# Antibody Fv changes against a bacterial DUF4387 domain-containing protein

Target, a DUF4387 domain-containing protein: MTKVRDVARYVRSKNAGPFWATLEIFCDTKEDYEKIKNSKVTARKIAELYNVDESKVKVFYVDNINVIKFSFPRSIPQGHKYENDMHFGQQYILLAETAL

Starting heavy (HC) and light (LC) variable domains, each numbered sequentially: VH: EVQLVESGPALVKPTQTLTLTCSFSGFSLATNPVMASWIRQPPGKALEWLALIYISPTKEYITYSSSLKTRLTISKDTSKSQVVLTMTNMDPVDTATYYCARIDPDYDLVTEFFGLWGRGTLVTVSS VL: QPVLTQPPSASGTPGQRVTISCSGSSSSMVLLTISWYQQVPGTAPKLLIYGNDQRHSGVPDRFSGSKSATSASLAISGLQSEDEADYYCAAYEPSSDDPHVFGGGTKLTVL

A model of the two together, with the target as the first chain:
């Protein structure tokens, strides 16, 4: 099955301050970008993968640079003793391994 | 009910280090999470964001303006309900009114904004 | 980091509608959320609009905000003499190294 990582140049995840998390999909070509944009990789898929409310997942389609960005509230604020902060630096893997 | 008041020197000489304090009244930094920020405004000119600090009982998170981050330090003094900004190597171009503000999130809109401002304190950098 | 461009001045007469624009240095503001601040001369800024179009508590409904992919606007209908002030947009971008950036400001004169 074709995965996001097979089409994207790379996938990035990071904490955006204490309240938000972001995921970004970077594509080299418009064809690759459109392939992902028109796939089942949507706000709903992000909500399923990261266990967040779909209504709080914002999606940004940056057509002129072939980037898709997702932002959503963190379930545990940065600095909590649970390991979500360390794990989230690798959370792009869940998205990268997602089938189109 | 919550108020922010900036304090610090009105006059600083070039090369000196500026220390500014933002005092919270009607609010305890020891028990309540908050995000605070410093913004400055040179006379007759635009607002410029400098730094922010998120404070909770268990952790803090800090971000600095990328153009100024080598000169800035933001910290907290929870026992005094204060946020402190230090800016090194002051220059006449740093003459400005310095504001403390509270940053408020909106979880439905996934955004942040400056919901409450202090009155500002003018800092003049001159020989 | 984006530069937010505002017209340096605007003017209107009492009762008119005035708009103040805010645009990024790039052609796209898709990633940004915009807030607007009023600064009466000699005072601190105060929040008018957040999240592109949400009025802050106590702000009259004659103030409104909007945003497109390329720009944002603050509109003031029924202009009043007390609306004479400086107006700033601010952009929030959560993943940026500079998550908060202010526009250059617009001086509104009520004639």

All structures and binding outcomes were predicted from modeled complexes, not measured.

## Mutant 1

The changes were HC Met35Leu, LC Thr33Ile and LC Tyr92Phe. HC Met35 had rested against target Pro18 and Phe19, LC Thr33 had grazed target Lys58, and LC Tyr92 had hydrogen-bonded to target Trp20. Against the starting design, predicted binding was judged far better, making this the baseline.

HC Leu35 kept its partners, LC Phe92 touched Trp20 without the hydrogen bond, and LC Ile33 covered target Lys58 and Phe60. Added nonpolar contact probably outweighed a lost salt bridge between LC Glu93 and target Lys69.

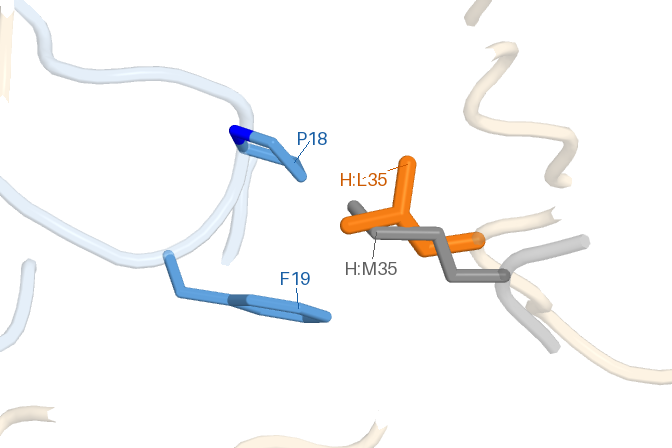
HC Met35Leu beside target Pro18 and Phe19, with the old side chain gray, the new one orange and target residues blue. Dashes in these pictures mark polar contacts in a single prediction; the text counts only contacts that most of the models share.

## Mutant 2

HC Tyr54Arg came with HC Thr58Ser and LC Ser27Thr. HC Tyr54 had lain against target Pro18 and Phe19, HC Thr58 had no steady partner, and LC Ser27 had brushed target Asn64. The set was predicted to be strongly unfavorable for binding.

HC Arg54 lost Phe19 and sat near target Arg74, suggesting charge repulsion. Neither other new residue made steady contact.

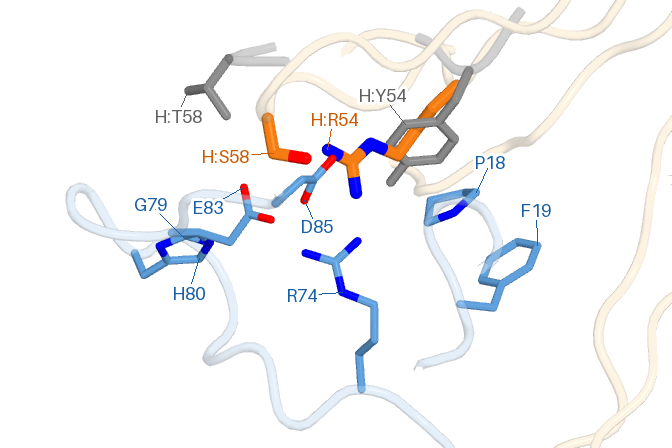
HC Tyr54Arg and Thr58Ser with target Pro18, Phe19 and Arg74.

## Mutant 3

This mutant carried HC Asp108Glu, LC Phe92His and LC Ser95Gly. HC Asp108 had paired with target Lys56, and LC Phe92 had touched target Trp20. LC Ser95 had contacted target Lys14, Ala16, Thr22 and Lys69. The changes made predicted binding stronger and entered the baseline.

HC Glu108 and LC His92 kept their partners, while LC Gly95 retained only a backbone hydrogen bond to Lys14. HC Glu112 settled against Trp20. Glycine may have eased a tight spot, though no change was isolated.

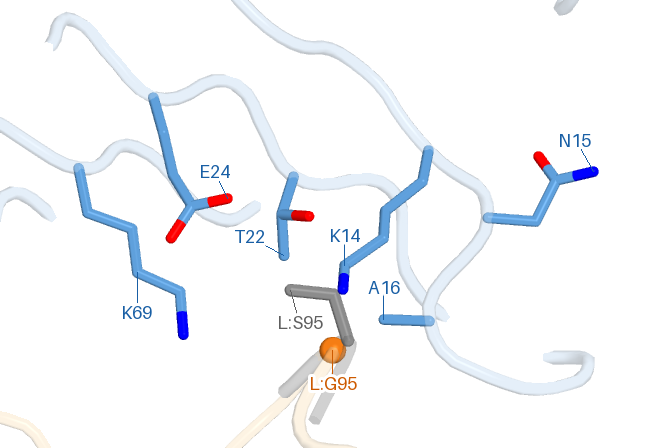
LC Ser95Gly with target Lys14, Ala16, Thr22 and Lys69.

## Mutant 4

The changes were HC Tyr107Lys, HC Leu109Pro and LC His92Gly. HC Tyr107 had spanned target Phe19, Trp20, Pro73 and Pro77, HC Leu109 had grazed target Lys58, and LC His92 had met Trp20. Owing to these changes, the modeled complex weakened sharply.

No reliable binding arrangement emerged. Removing two rings from around Trp20 was a plausible cause, and proline may have distorted CDR-H3.

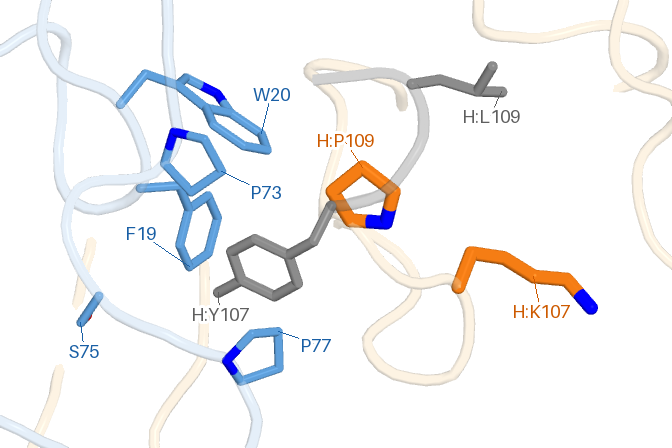
HC Tyr107Lys and Leu109Pro, overlaid on the baseline pose, with target Phe19, Trp20 and Pro73.

## Mutant 5

HC Asp106Gln and LC Ser27Ala accompanied the reversion LC Ile33Thr. HC Asp106 and LC Ser27 had skimmed target Trp20 and Asn64, respectively, while LC Ile33 had covered target Lys58 and Phe60. This binder was predicted to grip the target worse.

LC Thr33 hydrogen-bonded to Lys58 but lost Phe60, and HC Val110 lost target Pro73. New polar contacts apparently could not replace that nonpolar packing.

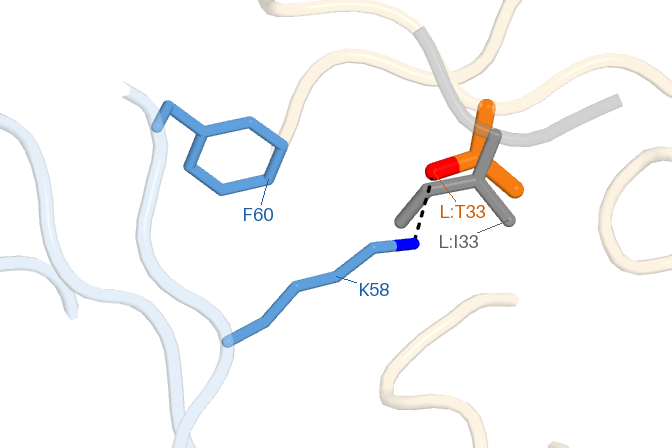
LC Ile33Thr with target Lys58 and Phe60.

## Mutant 6

This mutant combined HC Tyr54Phe, Pro105Leu and Tyr107Ser. All three original residues had touched target Phe19, with HC Pro105 and Tyr107 also meeting target Trp20. Compared with the baseline, its predicted binding was judged far worse.

HC Phe54 and Leu105 kept their partners, but HC Ser107 reached only target Pro73. Losing a ring against the two target aromatics was the likeliest cost.

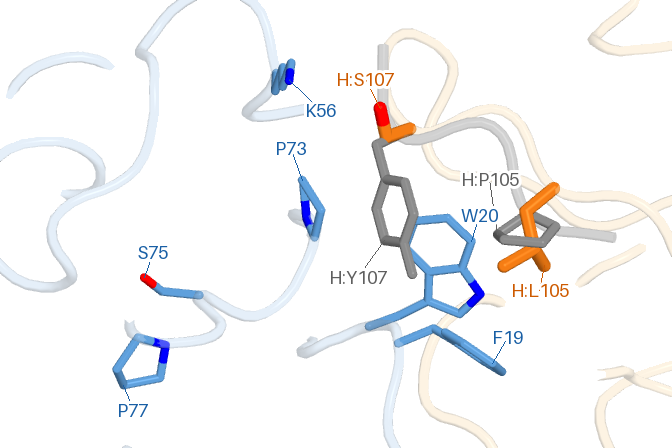
HC Tyr107Ser and Pro105Leu with target Phe19, Trp20 and Pro73.

## Mutant 7

The changes were LC Leu31Phe, Ile33Glu and Gly95Asp. LC Leu31 had touched target Phe60, Val62 and Lys69, LC Ile33 had covered target Lys58 and Phe60, and LC Gly95 had bonded to target Lys14. The combination was computed to be highly unfavorable for binding.

LC Phe31 kept its partners. LC Glu33 and Asp95 formed salt bridges with Lys58 and Lys69, respectively, but the former lost Phe60 and the latter approached negatively charged target Glu24. LC His92 also lost target Trp20. Lost packing and repulsion probably outweighed the bridges.

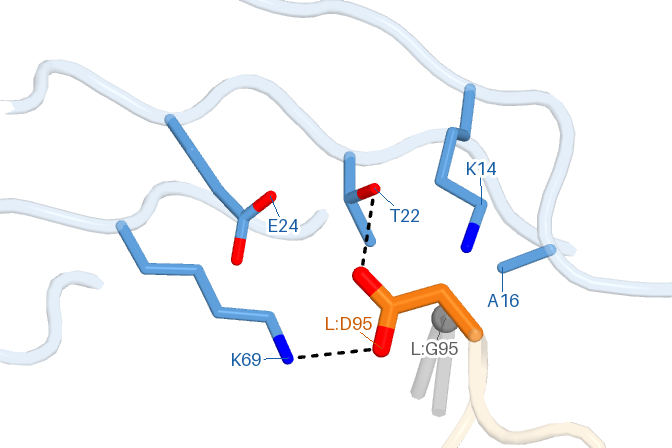
LC Gly95Asp with target Lys14, Thr22, Glu24 and Lys69.

## Mutant 8

HC Tyr54Asn came with HC Tyr107Phe and LC Leu32Tyr. HC Tyr54 had touched target Pro18 and Phe19, HC Tyr107 had spanned target Phe19, Trp20, Pro73 and Pro77, and LC Leu32 had no steady partner. The changes made predicted binding stronger, giving a new baseline.

HC Phe107 kept all but Pro77, HC Asn54 only brushed Pro18, and LC Tyr32 made no steady contact. HC Pro33 now met Phe19, LC Ser26 and Ser27 reached target Asn64 and Ile65, and HC Lys59 no longer sat near target Arg74. The gain may have come from this wider resettling.

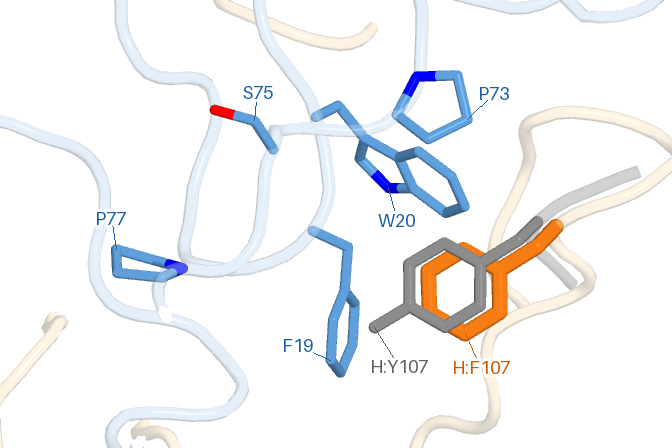
HC Tyr107Phe with target Phe19, Trp20 and Pro73.

## Mutant 9

This mutant carried HC Asn32Tyr, Lys59Arg and Tyr61Gln. HC Asn32 had no steady partner, and HC Lys59 had leaned on target Glu83. HC Tyr61 had covered target Gly17 and Pro18 and hydrogen-bonded to target Arg74. With these changes, the modeled complex weakened.

HC Gln61 kept only Pro18, HC Arg59 lost Glu83, and HC Tyr32 merely grazed target Phe19. Thinner coverage of these target loops probably explained the decline.

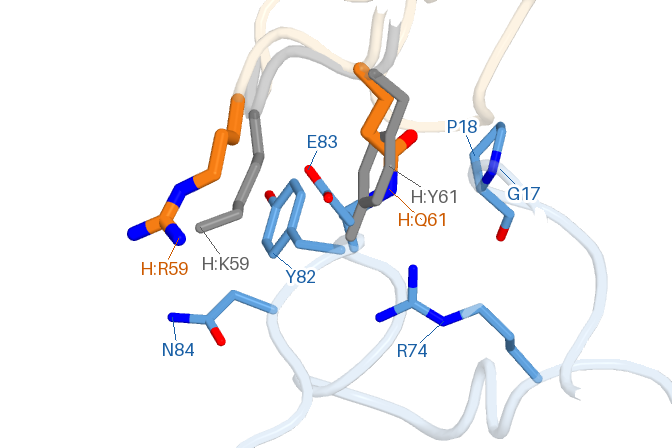
HC Tyr61Gln and Lys59Arg with target Gly17, Pro18, Arg74 and Glu83.

## Mutant 10

The changes were HC Val110Tyr, LC Leu31Glu and LC Pro94Asp. HC Val110 had nestled among target Trp20, Lys56, Lys58, Phe72 and Pro73. LC Leu31 had touched target Phe60, Val62 and Lys69, and LC Pro94 had met Trp20 and Lys69. The binder's predicted grip was far worse.

HC Tyr110 and LC Asp94 added hydrogen bonds, but LC Glu31 kept only Val62. HC Pro105 lost Trp20, HC Phe107 lost Pro73, and HC Glu108 lost its salt bridge. The bulky tyrosine may have displaced its neighbors while glutamate uncovered a nonpolar patch.

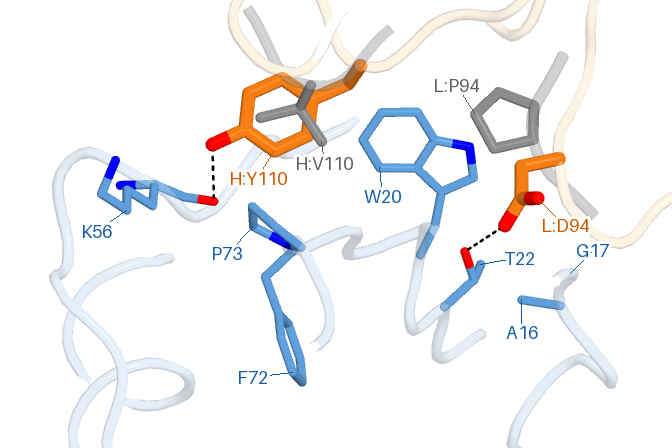
HC Val110Tyr and LC Pro94Asp with target Trp20, Thr22, Lys56 and Phe72.

## Mutant 11

HC Pro105Glu came with LC Ser27Leu and Gly95Arg. The original residues had contacted, respectively, target Phe19 and Trp20, target Ile65, and target Lys14. Set against the baseline, predicted binding was judged far worse.

The model found no dependable placement. Glutamate may have suited the aromatic patch poorly, and arginine may have been crowded and repelled by target Lys14 and Lys69.

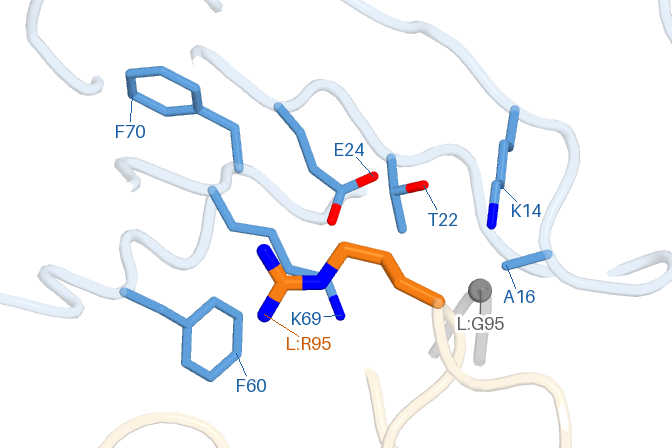
LC Gly95Arg, overlaid on the baseline pose, with target Lys14, Glu24 and Lys69.

## Mutant 12

This mutant combined HC Tyr61Phe, HC Leu109Ile and LC Val30Ile. HC Tyr61 had contacted target Gly17, Pro18 and Arg74, HC Leu109 had grazed target Lys58, and LC Val30 had skimmed target Phe60 and Tyr61. The set was predicted to be about neutral for binding, and the baseline stayed.

HC Phe61 lost only the Arg74 hydrogen bond, HC Ile109 made a backbone bond to Lys58, and LC Ile30 met target Val62. Either the hydroxyl mattered little or these gains offset it.

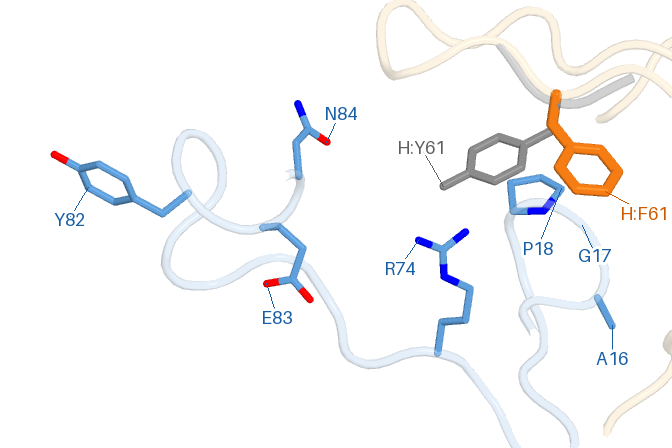
HC Tyr61Phe with target Gly17, Pro18 and Arg74.

## Mutant 13

The changes were HC Pro105His, Phe107Glu and Leu109Ile. HC Pro105 and Phe107 had both lain against target Phe19 and Trp20, and HC Leu109 had grazed target Lys58. Together they made predicted binding weaker.

HC His105 kept both partners, and HC Ile109 again bonded to Lys58. HC Glu107 gained a salt bridge to target Lys56 but lost Phe19, again suggesting that this position preferred a ring.

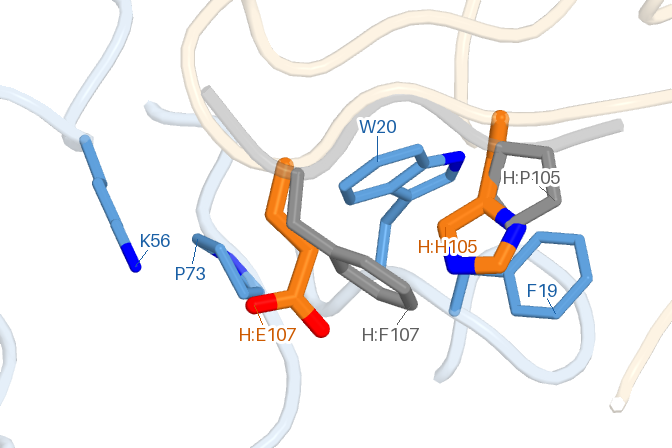
HC Phe107Glu and Pro105His with target Phe19, Trp20 and Lys56.

## Mutant 14

This mutant carried HC Thr31Leu, Asp106Ser and Thr111Gln. HC Thr31 had no steady partner, and the other two had only brushed target Trp20. Owing to these changes, the complex was predicted to weaken.

The new residues stayed just as peripheral. HC Val110 lost target Pro73 and LC Ser27 lost target Ile65, but other contacts appeared, leaving the cause unclear.

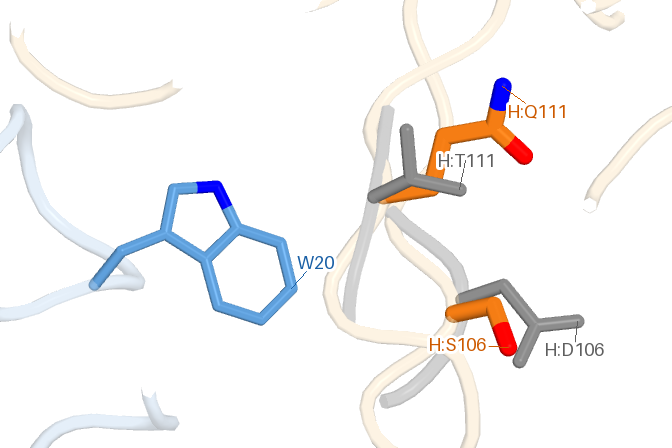
HC Asp106Ser and Thr111Gln with target Trp20.

## Mutant 15

HC Pro33Ala accompanied two reversions, HC Phe107Tyr and LC Gly95Ser. HC Pro33 and Phe107 had both touched target Phe19, and LC Gly95 had bonded to target Lys14. This binder was expected to grip the target worse.

Both HC positions kept their partners. LC Ser95 hydrogen-bonded to target Lys69, while LC Pro94 lost its backbone bond there. Serine may have disturbed CDR-L3, though the contacts did not settle the cause.

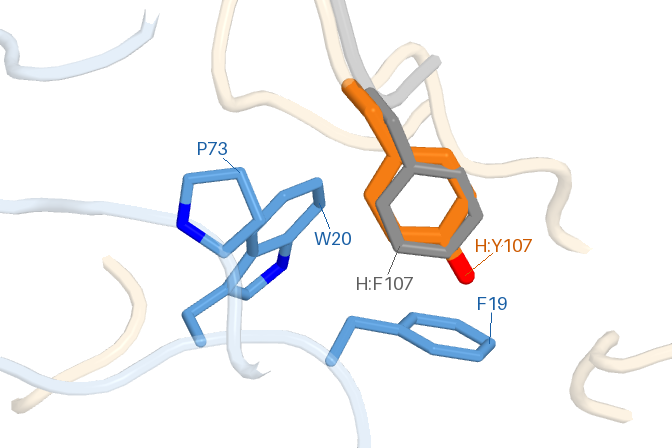
HC Phe107Tyr with target Phe19, Trp20 and Pro73.

## Mutant 16

The changes were HC Thr31Tyr, HC Thr111Tyr and LC Glu93Trp. HC Thr31 had no steady partner, while HC Thr111 and LC Glu93 had skimmed target Trp20 and Lys69, respectively. In comparison with the baseline, predicted binding was judged far worse.

No trustworthy docking emerged. Large rings at the interface's edge may have crowded the binding loops.

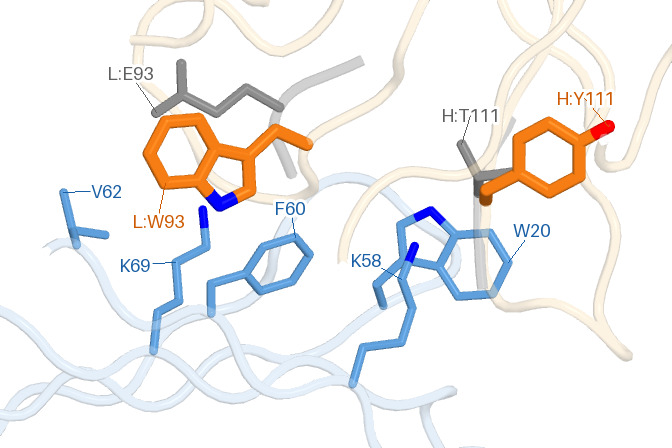
LC Glu93Trp and HC Thr111Tyr with target Trp20, Lys58, Phe60 and Lys69.

## What the predictions favored

Mutant 8, which also carried the changes from mutants 1 and 3, was best overall. Its modeled interface was confident, and its predicted binding far exceeded the starting design's.

Final sequences: VH: EVQLVESGPALVKPTQTLTLTCSFSGFSLATNPVLASWIRQPPGKALEWLALINISPTKEYITYSSSLKTRLTISKDTSKSQVVLTMTNMDPVDTATYYCARIDPDFELVTEFFGLWGRGTLVTVSS VL: QPVLTQPPSASGTPGQRVTISCSGSSSSMVLYIISWYQQVPGTAPKLLIYGNDQRHSGVPDRFSGSKSATSASLAISGLQSEDEADYYCAAHEPGSDDPHVFGGGTKLTVL

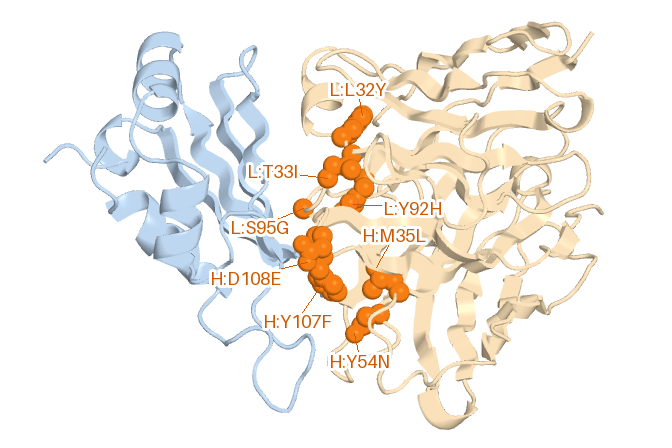
The final complex, with the target pale blue, the binder pale orange and side chains differing from the start as orange spheres.

Changes always came in threes, so individual preferences remained inferences. The predictions favored nonpolar cover for target Pro18, Phe19 and Trp20, supplied by HC Pro33, Leu35, Pro105, a compact Val110 and an aromatic ring at HC 107. Rings also suited HC 61 and LC 92. Target Phe60 favored aliphatic side chains at LC 31 and 33.

Around this core, the models favored an acid at HC 108 for target Lys56, and LC Pro94 and Gly95 for backbone bonds to target Lys69 and Lys14. They disfavored positive charge at HC 54 near target Arg74, charged side chains at LC 95, and added bulk around HC 110 and 111. Above all, extra salt bridges and hydrogen bonds did not appear to repay lost nonpolar packing.